# Fitting a helical minibinder to an MBL fold metallo-hydrolase

A binder for this site on an MBL fold metallo-hydrolase from Actinomycetes must cover exposed hydrophobic side chains that lie right beside acidic ones. Shielding a greasy surface from water is favorable, but shielding a carboxylate is costly unless it gains polar partners in return. All structures and binding effects described here are inferred by computation, not measured.

Target sequence: MDLVRTKGVFALDGQSFDVENNIWLVGDDREVLVIDAAHDAGPIIEGIDERRVVAIVCTHGHNDHINAALDVHGFVGQVPIALHDDDRMLWSQIYVARGPDMPLRDGQTFEVAGARLRVIHTPGHSPGGVCLYLESEGVLFSGDTLFKGGPGATGRSFSDFPTIIESIRTKLATDGPRPQFFLLPHRPQQ

Starting binder sequence: MEELIKKTEELIKYFEKKLEKWKEKLEKGEDVELAKKKIEFYKGVIKKLKKKLEEYKKELEEENQ

The predicted pose of the binder on its target:
Amino acid sequence: MDLVRTKGVFALDGQSFDVENNIWLVGDDREVLVIDAAHDAGPIIEGIDERRVVAIVCTHGHNDHINAALDVHGFVGQVPIALHDDDRMLWSQIYVARGPDMPLRDGQTFEVAGARLRVIHTPGHSPGGVCLYLESEGVLFSGDTLFKGGPGATGRSFSDFPTIIESIRTKLATDGPRPQFFLLPHRPQQ
Amino acid sequence: MEELIKKTEELIKYFEKKLEKWKEKLEKGEDVELAKKKIEFYKGVIKKLKKKLEEYKKELEEENQ
């Protein structure tokens, strides 16, 4: 499991912020799944190295989680770009000519290097926000749903605080998987 | 399509700079075995990106017909 960090701009609702994003490469020395291809495809392609990409998965549709997805896809070729359909309007703010190839669904799984990643639909930060749970390791790729200090931000377009709290309570804390780690898409601010 | 062409051109420039950096390291005798591997990797990436760029340009011409 490898981490690529890229810098860029988060932009929504006429505002923009300098950010640094974590791109997770989950797999082994032969194949890899890419989580949240952000900002610069160059470092991501370099991190993939000569491995086969099985999928490009987006935890949600904000620009800083998708804005390198088409560039990486163009380089690696015939792999799906996966995003939950409830975030297609966010995707469409960034990409006009091409949509994602595969809708994410709650309970859907991805196989990579003999490991299984399970999709958990956790709306609130965005309507189509998902987490990816690597069951064999007890690792959660939480997107912007859950951070060490609490739930991800709400108050922007298409977000909802009661909804994110319900997602965390029912799917992650009470009735869902019990992960040992939370792997964040962003470098923590101090 | 034009956005994808622009991004591919930027990627080629990105990897061309990386290639030159490692060629300089090899010339100086620094990290020689790693430099040889990096040079081979970047040459392969650049070749693939140039091929993709030509495919995108062809697709753009077809869209404008």

The 65-residue binder meets the target with two helices. The first lies along target A41, G42, P43, I45 and E46 and also touches D71, while the second spans target E46, D49, E50 and F75. Each design makes one mutation in the baseline, meaning the best binder so far, and is compared with it.

## The G42–I45 patch and the F75 edge

The first design, F15T, changes a phenylalanine on binder helix 1 that rests against target G42 and I45. The mutation is predicted to be severely damaging. No reliable bound arrangement emerges, perhaps because threonine is too short and polar to cover this patch. Glycine has no side chain, so the binder must supply the reach.

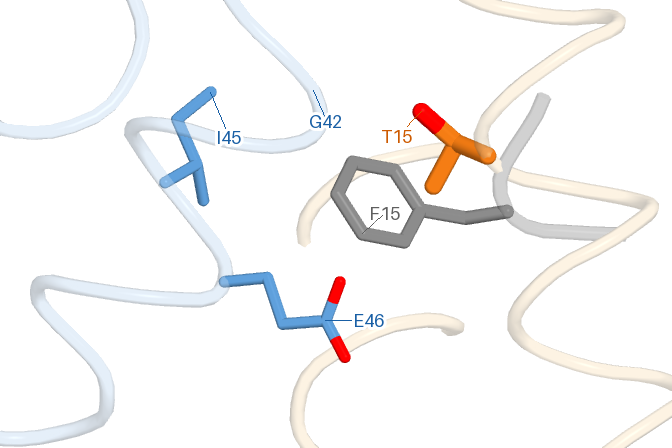
F15T beside target G42, I45 and E46, with the old side chain gray, the new one orange and target residues blue. Dashes in these pictures mark polar contacts in a single prediction; only those that persist from model to model count as bonds in the text.

On helix 2, K48R replaces a lysine that lies against target F75 and hydrogen-bonds to its backbone. The swap is predicted to be tolerated, with no clear gain, so the baseline keeps lysine. Arginine makes the same contacts, plausibly because it also carries a hydrogen-bond donor on a long stalk. Elsewhere, binder F15 gains contact with target E46 as binder F41 loses it.

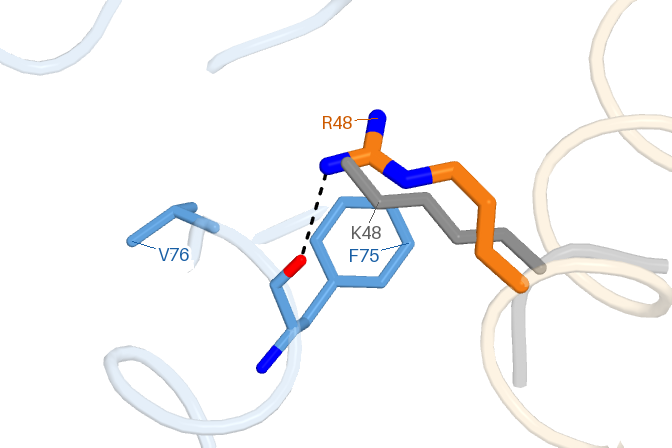
K48R with target F75 and V76.

F15E puts a carboxylate in place of the binder ring that covers target G42 and I45. Computed binding goes down sharply, and the binder has no dependable placement. A negative charge is probably costly against a nonpolar patch, especially with the target's own E46 nearby.

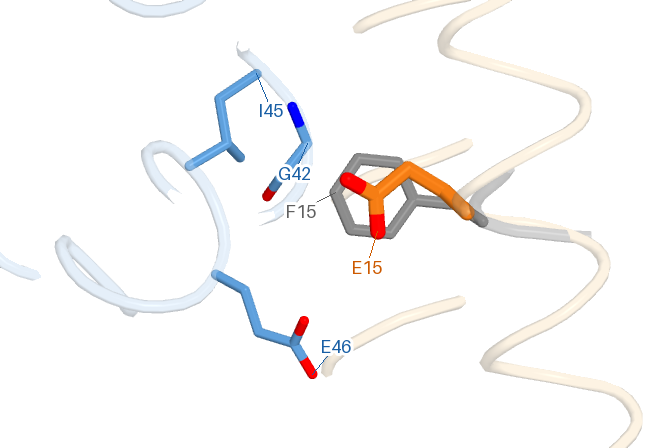
F15E laid onto the baseline pose, near target G42, I45 and E46.

With F15M, the same ring over target G42 and I45 becomes a flexible, sulfur-containing chain. Predicted affinity is higher, and this design becomes the baseline. M15 keeps both contacts, while binder Y14 now leans on target E46, binder V45 reaches target I45, and binder F41 loses target E50. Methionine may offer the nonpolar reach that threonine and glutamate lack while fitting more easily than a rigid ring.

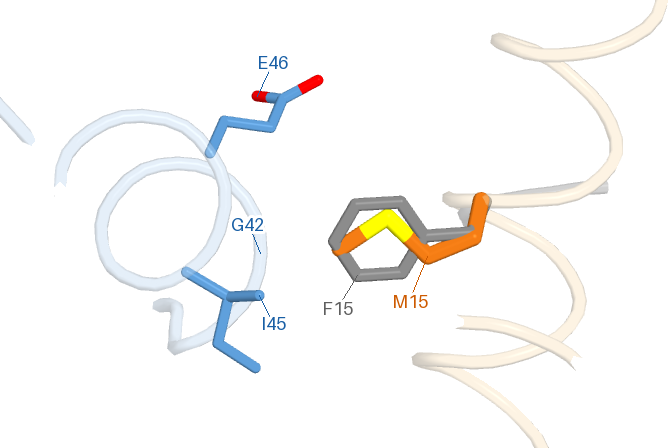
F15M beside target G42, I45 and E46.

## The face of helix 2

L49F enlarges a binder leucine that touches target F75. It is predicted to weaken binding greatly, and no convincing complex results. Although aromatic rings often pair well, the space beside F75 may be unable to take a larger, flatter partner.

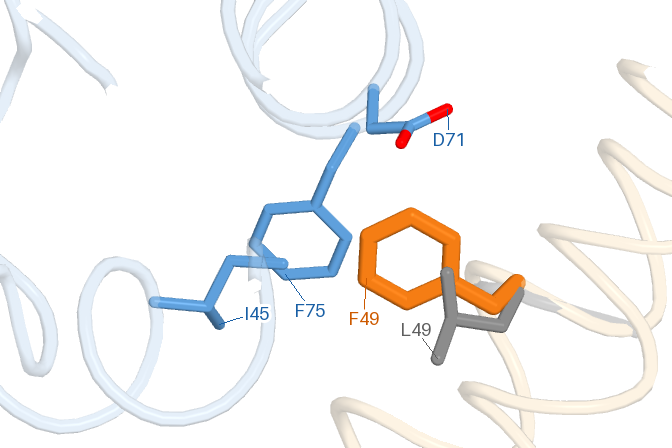
L49F overlaid on the baseline pose, with target I45, D71 and F75.

One helical turn back, V45L lengthens a binder valine that meets target I45 and F75. Predicted affinity is far lower. The binder cannot be placed with confidence, suggesting that even one more carbon may crowd the interface here. Hydrophobic residues can be chemically alike yet need quite different spaces.

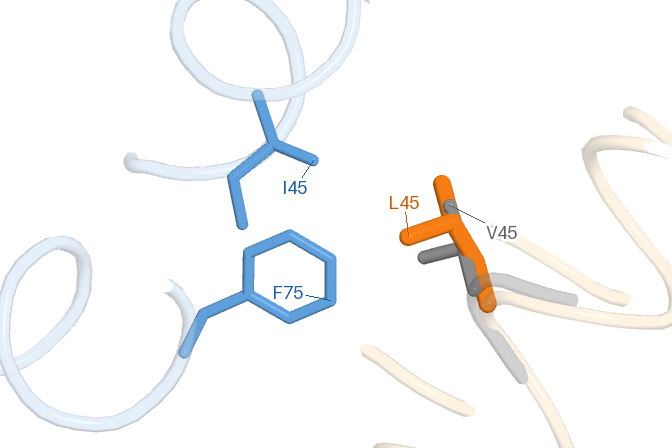
V45L laid onto the baseline pose, with target I45 and F75.

Y42W exchanges a binder tyrosine that both presses against target E46 and hydrogen-bonds to it. This is predicted to be very harmful, leaving the bound geometry uncertain. Tryptophan can also donate a hydrogen bond, but its donor sits elsewhere on a bulkier ring system, which probably cannot reproduce the tyrosine's fit.

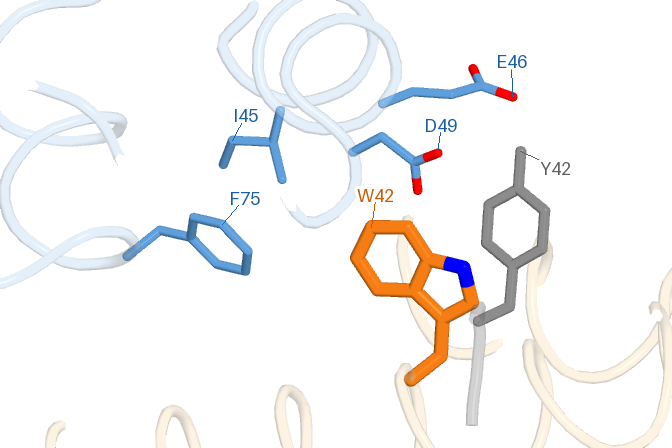
Y42W among target I45, E46, D49 and F75.

K48M removes the amine from the binder lysine that contacts target F75 and bonds to its backbone. Computed binding falls steeply, with no trustworthy pose to inspect. Methionine resembles the lysine stalk, but it lacks the charge and the donor that lysine and arginine share, so the polar tip appears to matter.

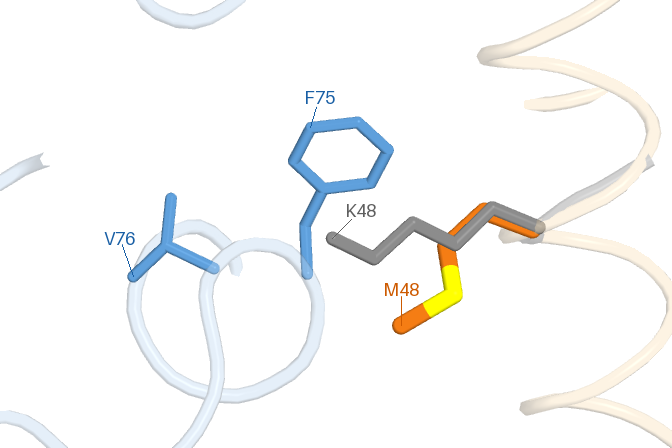
K48M superimposed on the baseline pose, near target F75 and V76.

In F41L, a branched aliphatic side chain replaces the binder ring lying across target E46 and D49. The mutation is predicted to be highly damaging, and the complex is no longer well defined. Acidic side chains have carbon segments that a ring can cover, and leucine may be too small to span them.

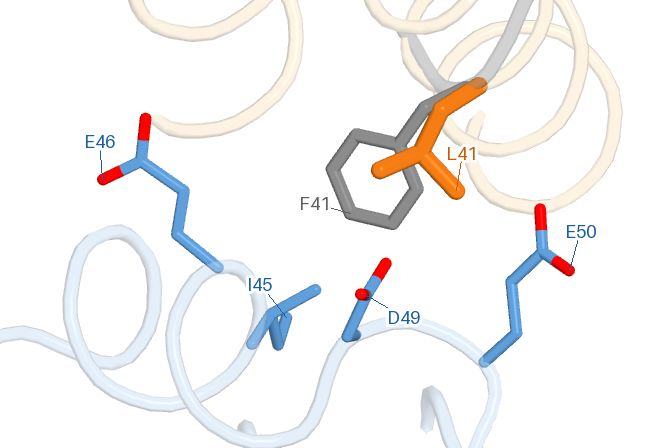
F41L laid onto the baseline pose, with target I45, E46, D49 and E50.

K48L places leucine where the binder lysine touches target F75 and donates to its backbone. Predicted affinity drops a long way, and no reliable pose is found. Like methionine, leucine has no side-chain donor, which supports the inference that nonpolar contact alone is insufficient here.

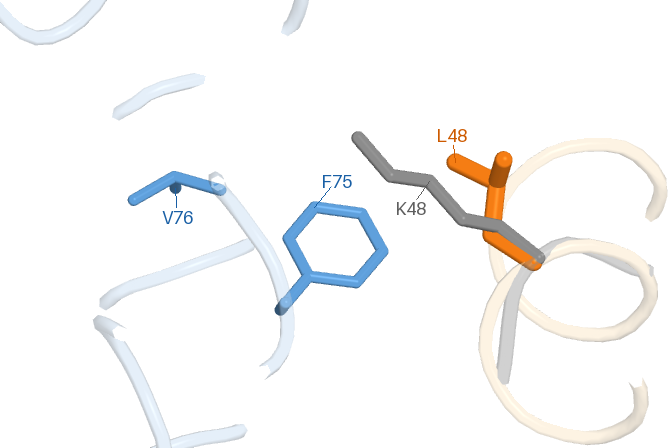
K48L overlaid on the baseline pose, beside target F75 and V76.

## Around target E46 and D49

Y42H puts a smaller ring at the binder position that covers target E46 and hydrogen-bonds to it. The change is predicted to weaken binding. H42 keeps the hydrogen bond but loses the packing. Binder K18 trades its salt bridge to E46 for simple contact, and binder V45 loses target I45, although binder M15 and F41 pick up target E46 and E50, respectively. Taken with Y42W, this suggests that the ring's size and reach matter along with its donor.

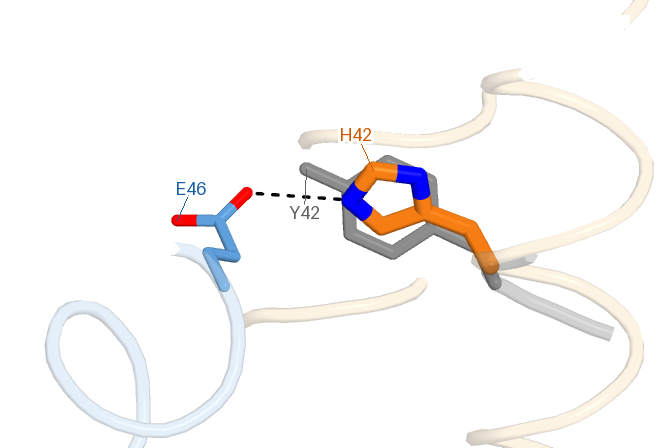
Y42H next to target E46.

F41M substitutes a flexible chain for the binder ring over target E46 and D49. Computed binding goes down heavily, and the binder's position becomes uncertain. Since leucine fares similarly, this site probably calls for a broad, flat surface as well as hydrophobicity.

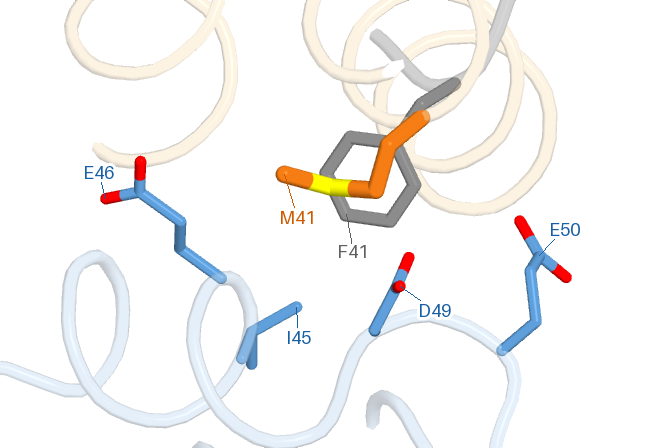
F41M with target I45, E46, D49 and E50.

On helix 1, Y14L replaces a tyrosine that covers target G42, P43 and E46 and hydrogen-bonds to E46. It is predicted to be very harmful, with no credible bound arrangement. Leucine lacks both the hydroxyl and the aromatic face, a common partner for proline, and this design cannot tell us which loss matters more.

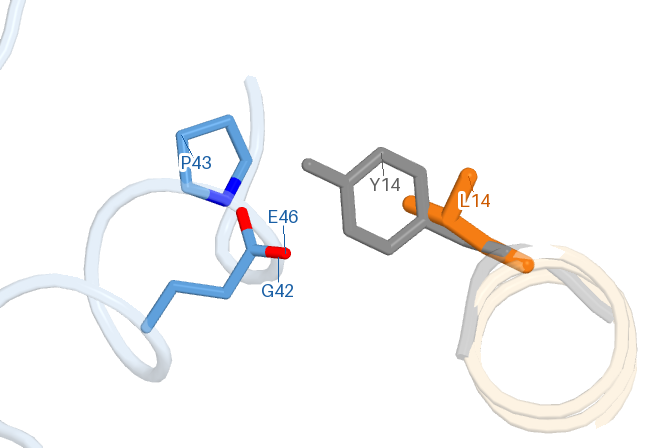
Y14L laid onto the baseline pose, near target G42, P43 and E46.

F41W widens the binder ring that rests on target E46 and D49. The mutation is predicted to be advantageous, and it joins M15 in the baseline. W41 spreads across target I45, E46, D49 and E50 and hydrogen-bonds to D49. The likely reason for the gain is that an indole combines a broad face with an NH donor, suiting this mixed surface.

The contacts also shift farther away. Binder K7 gains a hydrogen bond to the backbone of target N67, binder L11 makes contact with target I45, and binder E59 forms a salt bridge with target R98, while binder V45 loses I45. These changes may contribute too.

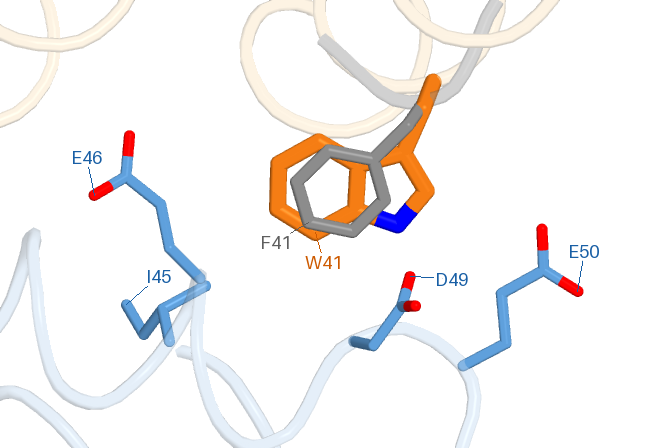
F41W with target I45, E46, D49 and E50.

## The hydrophobic center and the rim

M15F restores the starting phenylalanine where binder methionine touches target G42 and I45, now with W41 present. Predicted affinity is much lower, so methionine stays. The ring keeps both contacts and adds target E46, but binder L11 loses target I45 and binder Y42 no longer lies against E46. The rigid ring may make its own contacts at its neighbors' expense, in keeping with the earlier preference for methionine.

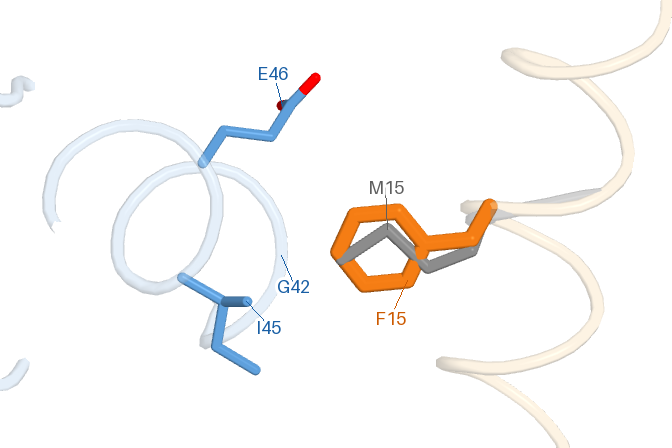
M15F beside target G42, I45 and E46.

V45A trims the binder valine, which in this baseline touches only target F75. The mutation is predicted to be harmless but brings no clear benefit, and valine is retained. Alanine still reaches F75, though binder L11 loses target I45 and binder M15 loses target G42. Set beside V45L, the result suggests that this position accepts shrinking more readily than growth.

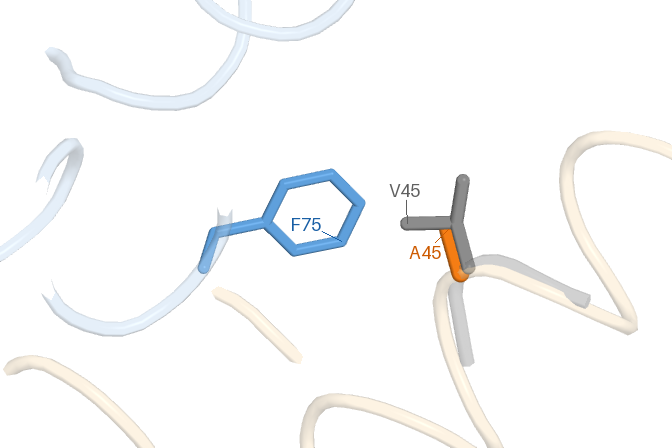
V45A next to target F75.

E40R reverses the charge of a helix 2 residue that has no consistent contact with the target. Computed binding goes down, and the glutamate is kept. Arginine finds no lasting partner either, while the hydrogen bond from binder K7 to the backbone of target N67 disappears. The contacts at position 40 do not explain this result.

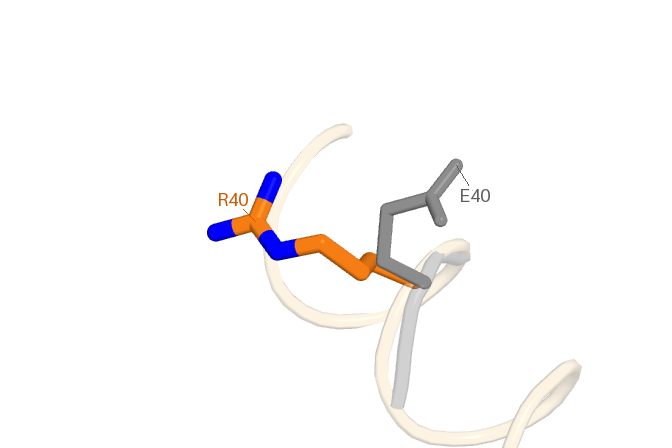
E40R on the binder, with no target residue close enough to be drawn.

## The interface as a whole

The best design carries F15M and F41W. Its interface is modelled with confidence, and its predicted binding is far stronger than that of the starting binder.

Final binder sequence: MEELIKKTEELIKYMEKKLEKWKEKLEKGEDVELAKKKIEWYKGVIKKLKKKLEEYKKELEEENQ

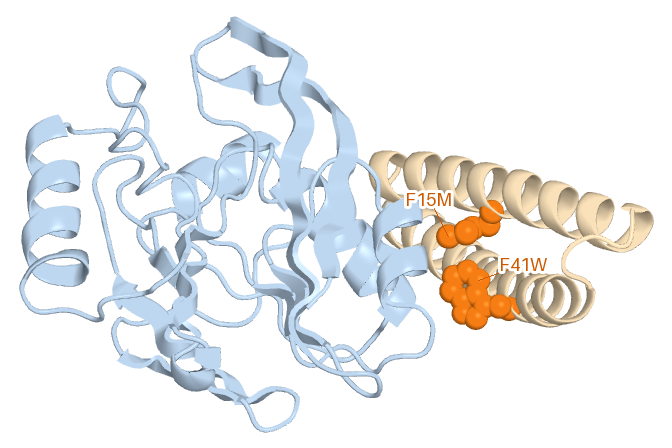
The final complex, with the target pale blue, the binder pale orange and the mutated side chains M15 and W41 as orange spheres.

The predictions favor nonpolar side chains of carefully matched size at the center. On the binder, that means a flexible methionine at 15 over target G42 and I45, and a small residue at 45 and leucine at 49 against target F75. Around the target's acids, they favor aromatic rings that also donate hydrogen bonds: binder Y14 and Y42 for E46, and binder W41 for D49. At binder position 48, they favor lysine or arginine, both able to bond to the F75 backbone.

Other modelled contacts pair binder K7 with target N67 and D71, L11 with target A41 and I45, K18 with target E46, K52 with target G74, and E59 with target R98, though no mutation tests these directly.

The predictions argue against a short polar residue, an acid or phenylalanine at binder position 15, added bulk at 45 or 49, and tryptophan or histidine at 42. They also disfavor arginine at 40, and aliphatic replacements for the rings at 14 and 41 or the charged donor at 48.